Student: The target is a DUF551 domain-containing protein from Morganellaceae, or possibly one domain of it: MMDRLTPLGTPIKWTNVKDGLPEIDTPVLVLSNGFQKIGFYYPENEDDKTTFINDEHLWEVLTEVTHWMYLPDYPDDMEQES

The starting antibody Fv, with each chain numbered sequentially, is: VH: QVQLQQSGAELVKPGASVKLSCKASGYTFTNHYMYWVKQRPGQGLEWIGEIYPQIGTTNFNEKFKSKATLTVDKSSSTAYMQLSSLTSEDSAVYYCTRLTPRNYWGQGTLVTVSA VL: DIQMTQSPASLSVSVGETVTITCRASENIGDFLAWYQQKQGKSPQLLVYAASRLYDGVPSRFSGSGSGTQYSLKINSLQSEDFGSYYCQHVYSKPLTFGGGTKLEIK

In silico complex, binder last:
Amino acid sequence: MMDRLTPLGTPIKWTNVKDGLPEIDTPVLVLSNGFQKIGFYYPENEDDKTTFINDEHLWEVLTEVTHWMYLPDYPDDMEQES
Amino acid sequence: QVQLQQSGAELVKPGASVKLSCKASGYTFTNHYMYWVKQRPGQGLEWIGEIYPQIGTTNFNEKFKSKATLTVDKSSSTAYMQLSSLTSEDSAVYYCTRLTPRNYWGQGTLVTVSA
Amino acid sequence: DIQMTQSPASLSVSVGETVTITCRASENIGDFLAWYQQKQGKSPQLLVYAASRLYDGVPSRFSGSGSGTQYSLKINSLQSEDFGSYYCQHVYSKPLTFGGGTKLEIK
Repeated sequence: MMDRLTPLGTPIKWTNVKDGLPEIDTPVLVLSNGFQKIGFYYPENEDDKTTFINDEHLWEVLTEVTHWMYLPDYPDDMEQES
Repeated sequence: QVQLQQSGAELVKPGASVKLSCKASGYTFTNHYMYWVKQRPGQGLEWIGEIYPQIGTTNFNEKFKSKATLTVDKSSSTAYMQLSSLTSEDSAVYYCTRLTPRNYWGQGTLVTVSA
Repeated sequence: DIQMTQSPASLSVSVGETVTITCRASENIGDFLAWYQQKQGKSPQLLVYAASRLYDGVPSRFSGSGSGTQYSLKINSLQSEDFGSYYCQHVYSKPLTFGGGTKLEIK
């Protein structure tokens, strides 16, 4: 797996769902059928590692999710700026 | 464990404003949209609008755009809805709710507008 | 706006009966349809999302079906705790419109 870096040298790293899963109520970036989407891990049962719920379109079920990563933090200079 | 605790009932006069609160606990408040819903007797449920607490962006049902103002206080994990220029049509129970990915509703706040 | 026409408006039934409530959308909503139960004096509670997916903790006697513009909620073998009001809601586009509701009463 080739690691890609941001301009600041921080690695961009996808996690395969087979290697780990995010917390249920945490929005994450996912690969769903090859497309990047924001979603929540939403297992239908204990063995379900690939079902997520789309954050951008209410209750759209994202199937065949293969990878995920945490979203970056919002920029520090965003709040209370005018 | 997730709870949405809403403020108590309001009895207000026509033309006044009221500010309703919804305190969230048991989840990361800034990670989820908060929605507001109106229920009048015999009129069913109406979606008012939504706010994303992380950045404060809102979307409204056009019917409520001039009536309702949505804000949050991230430090107290509390969402607010202010209703302005109250009329008898605004008498209702108002709910806050988190719709997705898991669904939670506040207990509702009764607003009564009485001449 | 997408209008949701829910029927019947009220229904008087006995425990053990099977009930079907319908919801028609004024345009295709692509299975972006939720069903809620609201008991007297309580807030709504989600039963079904994505037209047919049962929400966690909801008894299997509840089921949702339909596609396009026509959707149904079915309650098999009605229990005493199932009496109350039921609402559909589309979440296809904003505004997120609810149906008019169905009041389910004991006969």

Tutor: All structures and effects on binding here are computed predictions, not measurements.

Student: Is heavy Tyr27→Phe likely to hurt the interaction with the target?

Tutor: No, it probably stays the same. Either ring in CDR-H1 only grazes target Asp25, so the hydroxyl seems dispensable. The starting design remains our template, the best so far.

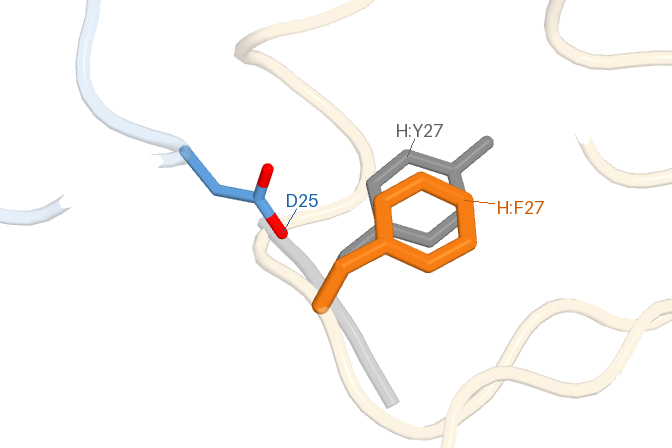
Heavy Tyr27→Phe near target Asp25, with the old side chain gray, the new one orange and target residues blue. Throughout, dashed lines are the polar contacts of just the one model drawn; the text counts only contacts that most of the models share.

Student: Is the heavy Met34→Ile/light Gly30→Asp variant a poorer binder than the template?

Tutor: No, it is predicted to be equivalent. These positions, in CDR-H1 and CDR-L1, make no lasting target contact before or after. The template stays.

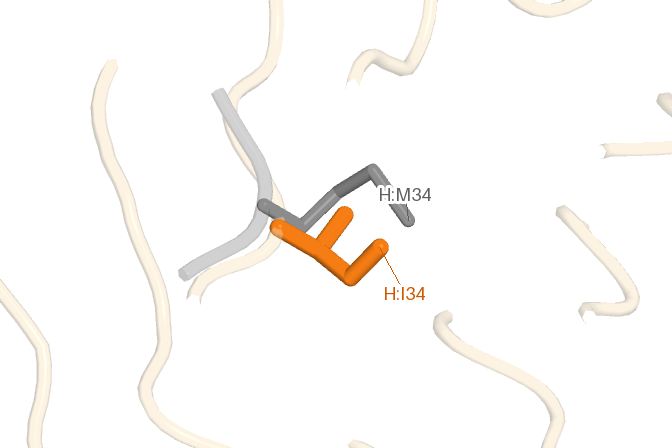
Heavy Met34→Ile, with no target residue close enough to draw.

Student: Is light Val91→Ile expected to keep, gain or lose binding?

Tutor: It is likely to lose binding, so we keep valine. Both side chains pack against target Leu58 and Trp59 from CDR-L3. Isoleucine's extra carbon may crowd a snug site, though the contacts alone don't show why.

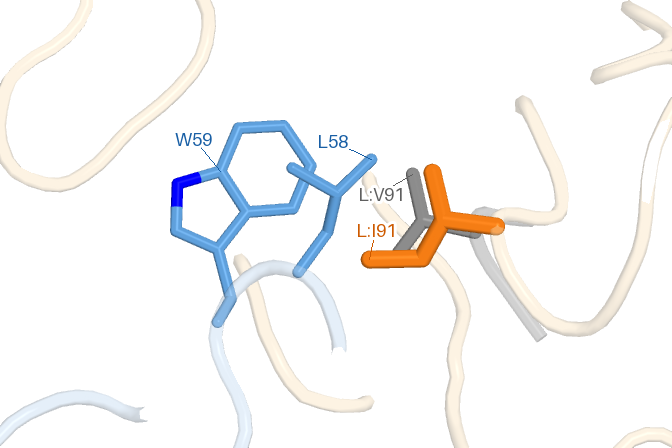
Light Val91→Ile beside target Leu58 and Trp59.

Student: Suppose heavy Pro101→Val/light Arg53→Val were present. Would this become a poorer binder?

Tutor: Yes, a poorer one by prediction, and the template stays. In CDR-H3, valine keeps proline's contact with target Tyr42 but trades Phe40 for Ile53. In CDR-L2, removing arginine ends a salt bridge to target Glu44 and packing on Val61. Heavy Arg98 also loses its salt bridge to target Asp25, while CDR-H1 rearranges its hydrogen bonds there. Either substitution could be responsible.

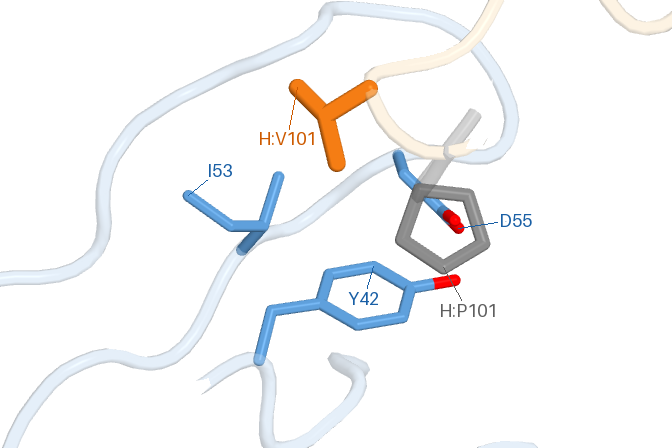
Heavy Pro101→Val with target Tyr42, Ile53 and Asp55, the old binder laid onto the new pose.

Student: Would heavy His32→Met/light Phe32→Lys hurt the interaction?

Tutor: No, it probably holds steady, leaving the template unchanged. Methionine packs on target Asp25 and Phe40 as histidine does. The hydrogen bond to the Asp25 backbone goes, but heavy Asn31 supplies one, perhaps compensating. In CDR-L1, phenylalanine rests on target His57 and Glu60, whereas lysine only brushes Leu58 and Glu60.

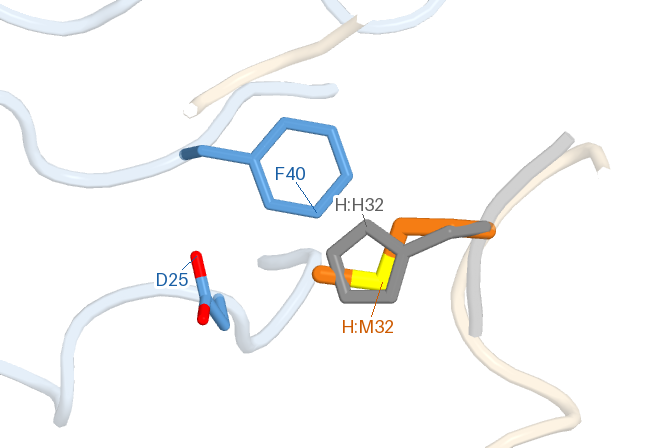
Heavy His32→Met beside target Asp25 and Phe40.

Student: Does light Tyr49→Ile make a poorer binder than the template?

Tutor: No, it is predicted to be a better one, and becomes the template. This framework tyrosine packs on target Tyr42 and Trp59. Isoleucine keeps the Trp59 contact, and light Arg53 now also packs against target Glu44. A smaller hydrophobic side chain may let its neighbours settle more closely.

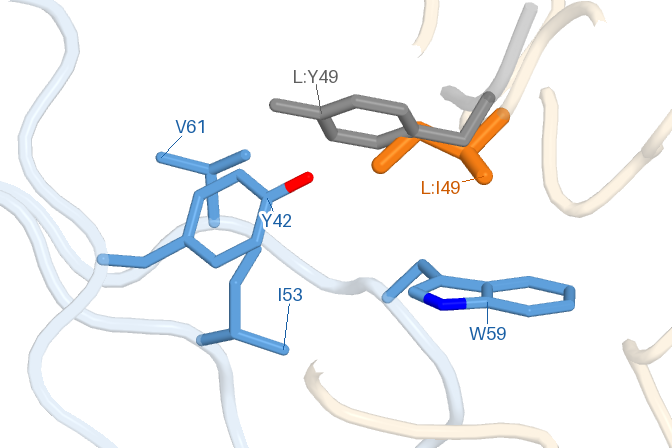
Light Tyr49→Ile among target Tyr42, Ile53, Trp59 and Val61.

Student: Should light Tyr55→Asp keep, gain or lose binding?

Tutor: It is likely to keep it. The CDR-L2 tyrosine hardly reaches target Tyr42, while aspartate hydrogen-bonds to it and light Ile49 picks up packing there. An exposed hydrogen bond often just replaces one to water, which may explain the lack of gain. The template stays.

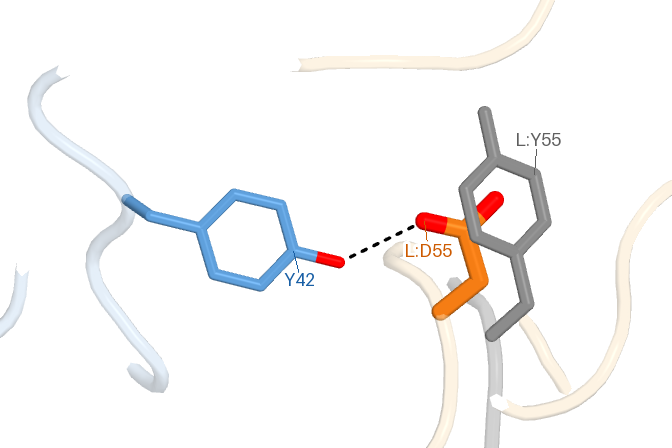
Light Tyr55→Asp near target Tyr42.

Student: Suppose it were light Tyr55→Arg instead. Would binding be poorer?

Tutor: Yes, it is predicted to be, so tyrosine stays. Arginine finds no stable partner on the target, and light Arg53 loses its packing on target Glu44. Since tyrosine and aspartate are both tolerated, another positive charge near light Arg53 may be the problem.

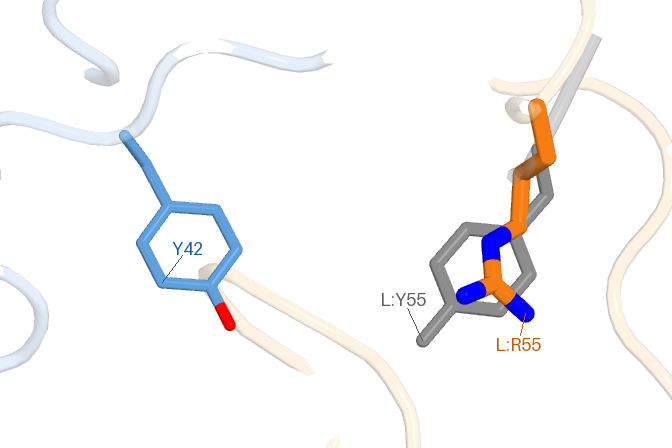
Light Tyr55→Arg near target Tyr42.

Student: Is heavy Asn31→His likely to hurt the interaction?

Tutor: No, it probably stays the same. Both side chains lie against target Pro27 from CDR-H1, and the ring apparently adds little. We keep asparagine.

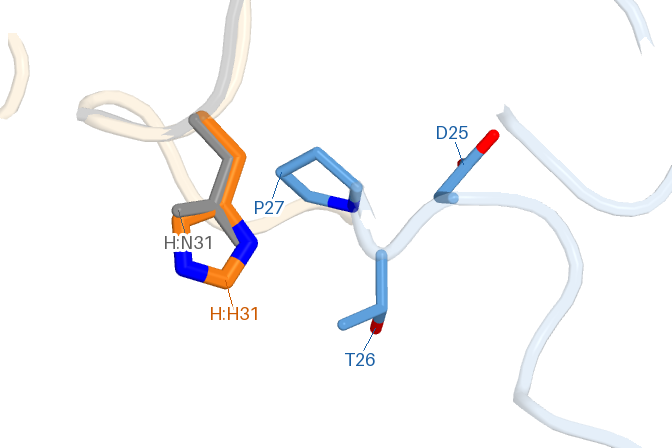
Heavy Asn31→His beside target Asp25, Thr26 and Pro27.

Student: Is the heavy Tyr52→Arg variant a poorer binder?

Tutor: No, it is modelled as equivalent, so the template stands. In CDR-H2, a glancing contact with target Tyr74 becomes a hydrogen bond, but heavy Leu99 stops packing on target Trp59. The two effects may cancel.

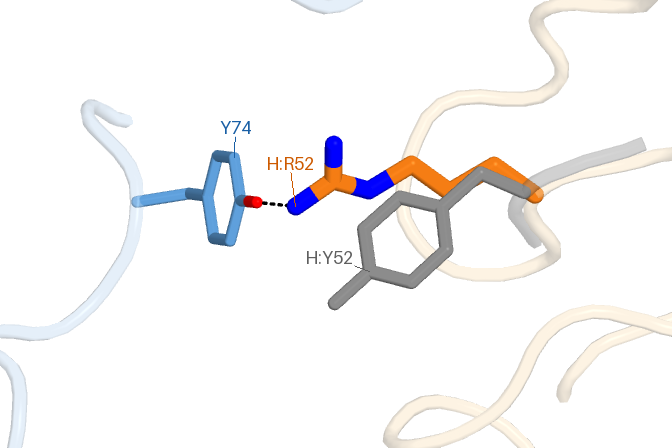
Heavy Tyr52→Arg near target Tyr74.

Student: Is light Tyr92→Phe expected to keep, gain or lose binding?

Tutor: It is likely to keep it, and we stay with tyrosine. This CDR-L3 position loses its hydrogen bond to target His57. That bond comes from the binder's backbone, so removing the hydroxyl doesn't directly explain its loss.

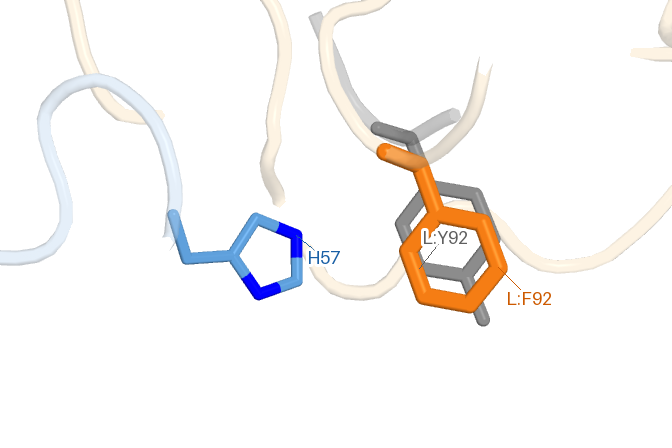
Light Tyr92→Phe near target His57.

Student: Suppose heavy Thr100→Asn were present. Would this become a poorer binder?

Tutor: No, a better one in the prediction, and it is the new template. Threonine in CDR-H3 simply packs on target Leu58. Asparagine keeps that contact and hydrogen-bonds to the backbone of target Asn54 and Trp59. Next door, heavy Pro101 gains packing on target Tyr42 and Ile53, and its backbone bonds to Trp59. The amide, which can both donate and accept hydrogen bonds, plausibly anchors the loop.

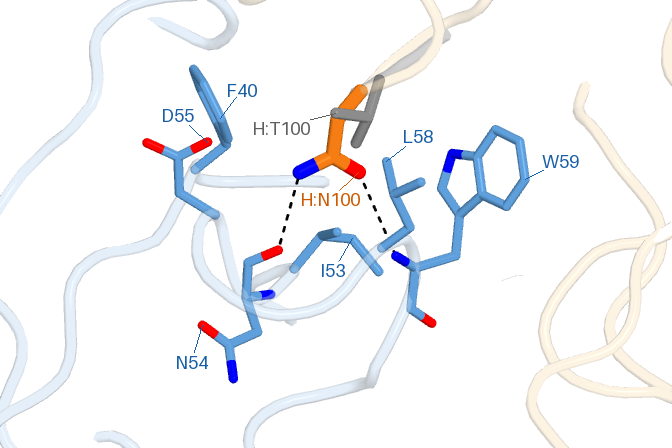
Heavy Thr100→Asn among target Phe40, Ile53, Asn54, Asp55, Leu58 and Trp59.

Student: Would heavy Leu99→Lys/heavy Arg102→Asn hurt the interaction?

Tutor: Yes, it likely hurts it badly, and we drop the pair. In the template's CDR-H3, Leu99 packs on target Leu58 and Trp59, while Arg102 lies on target Tyr42 and bonds to the Pro43 backbone. The variant has no reliably predicted placement, so its contacts are unknown. Burying lysine against hydrophobic residues could be costly, but so could losing arginine's reach.

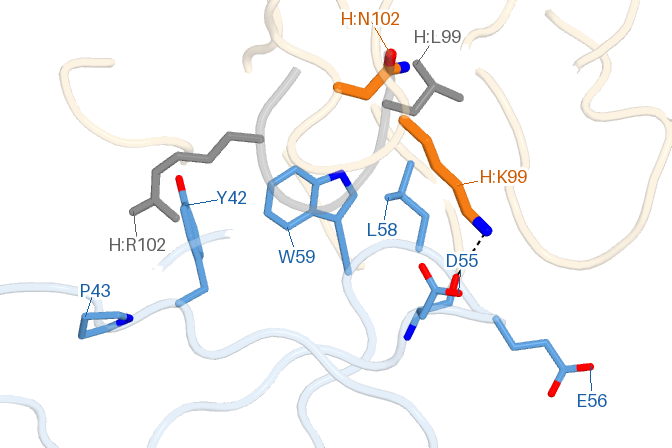
Heavy Leu99→Lys/heavy Arg102→Asn with target Tyr42, Pro43, Asp55, Glu56, Leu58 and Trp59.

Student: Is the heavy Leu99→Ile/light Val91→Ser variant a poorer binder than the template?

Tutor: No, it is predicted to be better, and both substitutions enter the template. Isoleucine keeps target Leu58 but gives up leucine's contacts with Trp59. Serine packs on both as valine does, and adds hydrogen bonds from its side chain to the Leu58 backbone and from its backbone to target His57. Heavy Asn100 trades its Leu58 and Trp59 contacts for target Phe40, while heavy Tyr33 and Tyr52 gain packing on target Asp55 and Tyr74, respectively. A small polar residue at light 91 fits the idea that space is tight there, but neither substitution can be credited alone.

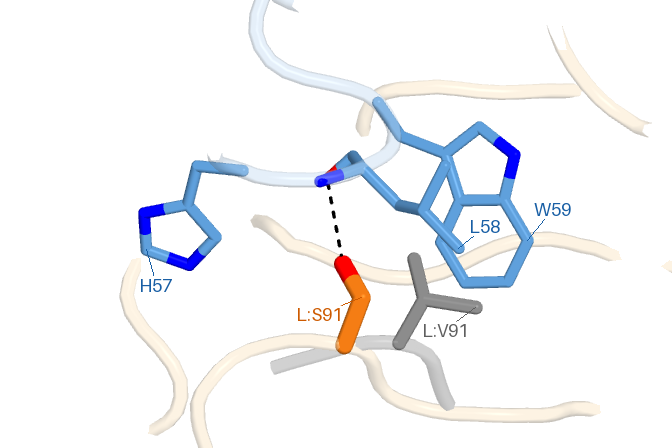
Light Val91→Ser beside target His57, Leu58 and Trp59.

Student: Should heavy Asn100→Asp keep, gain or lose binding?

Tutor: It is likely to lose binding, so asparagine stays. The amide now hydrogen-bonds to target Asp55 and the Asn54 backbone. Aspartate is nearly the same shape, but cannot donate those bonds and puts a negative charge beside Asp55. It packs on target Leu58 and Trp59 instead of Phe40. Repulsion and the lost donor are plausible causes.

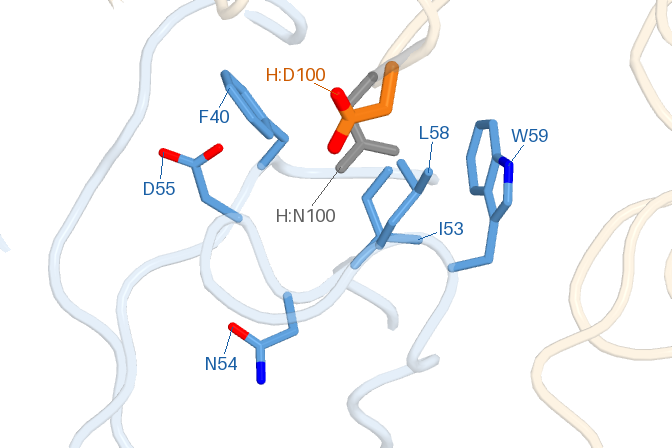
Heavy Asn100→Asp among target Phe40, Ile53, Asn54, Asp55, Leu58 and Trp59.

Student: Suppose it were heavy Asn100→Phe. Would this become a poorer binder?

Tutor: Yes, it is predicted to be far poorer, and the template stands. The ring touches target Phe40, Ile53, Asn54, Asp55, Leu58 and Trp59, but makes none of asparagine's hydrogen bonds. Heavy Tyr33 loses target Asp55, and heavy Tyr35 and Ile99 lose target Leu58. The bulk probably displaces its neighbours and covers polar groups without satisfying them, so broader contact need not mean better fit.

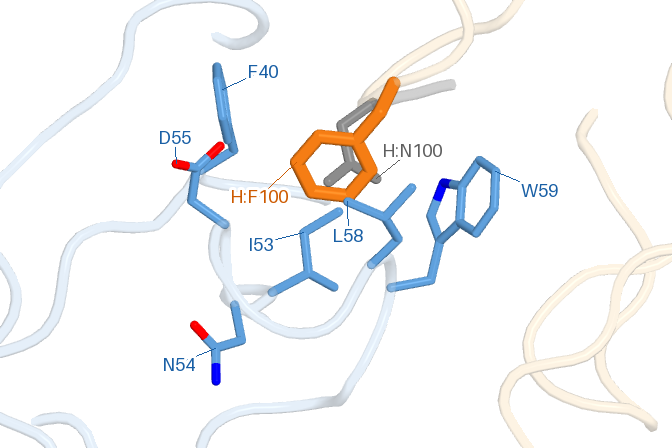
Heavy Asn100→Phe among target Phe40, Ile53, Asn54, Asp55, Leu58 and Trp59.

Student: Is light Leu33→Phe likely to hurt the interaction?

Tutor: No, it probably stays the same. Either CDR-L1 residue only skims target Trp59, and the packing that light Leu46 gains there brings no clear benefit. We keep leucine.

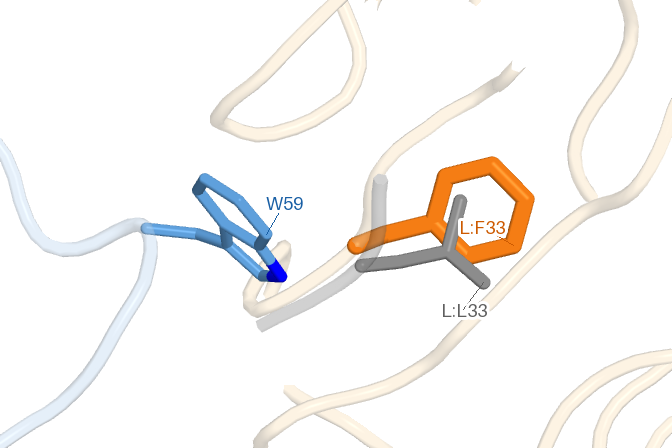
Light Leu33→Phe near target Trp59.

Student: Is the heavy Tyr52→Val/light Ala34→Gly variant a poorer binder?

Tutor: No, it is predicted to be equivalent, so the template stays. Valine loses tyrosine's packing on target Tyr74, and glycine in CDR-L1 loses most of alanine's contact with target Trp59. Heavy Asn100 also gives up its bond to target Asp55. New packing of heavy Asn100 on target Leu58 and heavy Pro101 on target Tyr42 may compensate.

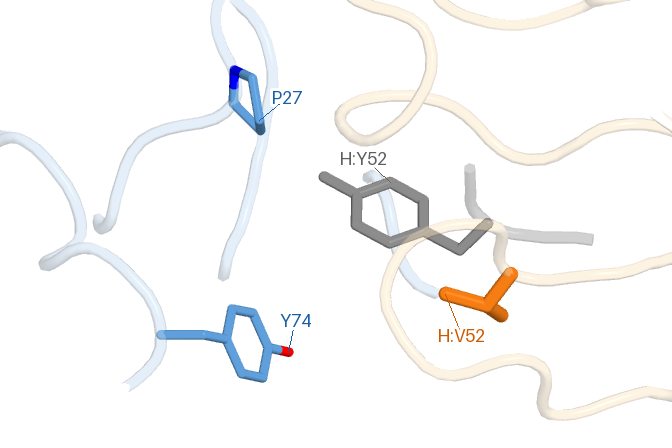
Heavy Tyr52→Val near target Pro27 and Tyr74.

Student: Which design is best overall?

Tutor: The one carrying light Tyr49→Ile/heavy Thr100→Asn/heavy Leu99→Ile/light Val91→Ser. It is predicted to bind far better than the starting design, with a confidently modelled interface. Its sequence is: VH: QVQLQQSGAELVKPGASVKLSCKASGYTFTNHYMYWVKQRPGQGLEWIGEIYPQIGTTNFNEKFKSKATLTVDKSSSTAYMQLSSLTSEDSAVYYCTRINPRNYWGQGTLVTVSA VL: DIQMTQSPASLSVSVGETVTITCRASENIGDFLAWYQQKQGKSPQLLVIAASRLYDGVPSRFSGSGSGTQYSLKINSLQSEDFGSYYCQHSYSKPLTFGGGTKLEIK

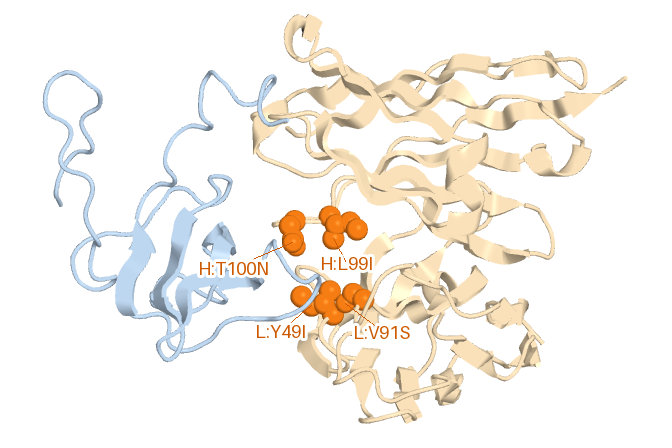
The whole final complex, with the target pale blue, the binder pale orange and side chains that differ from the start as orange spheres.

Student: What does this target want from a binder?

Tutor: The predictions favor a close fit around the target loop bearing Leu58 and Trp59. Heavy Tyr35 and Ile99 cover Leu58, light Ala34, Tyr36, Ile49 and Gln89 surround Trp59, and light Ser91 touches both. Compact hydrophobic side chains suit light 49 and heavy 99, and a small hydrogen-bonding one suits light 91, though the evidence for the last two is joint.

At heavy 100 they favor a small neutral amide that can bond to target Asn54 and Asp55. Around it, keep heavy Pro101 on target Phe40, heavy Arg102 on target Tyr42, and the salt bridges from heavy Arg98 to target Asp25 and light Arg53 to target Glu44, although none is tested alone. Peripheral positions such as heavy 27, 31 and 52 look tolerant.

Avoid a negative charge or a bulky ring at heavy 100, extra bulk at light 91 and arginine at light 55, and be wary of lysine at heavy 99. The predictions favor side chains that fit the available space and satisfy nearby polar groups over those that merely touch more of the target.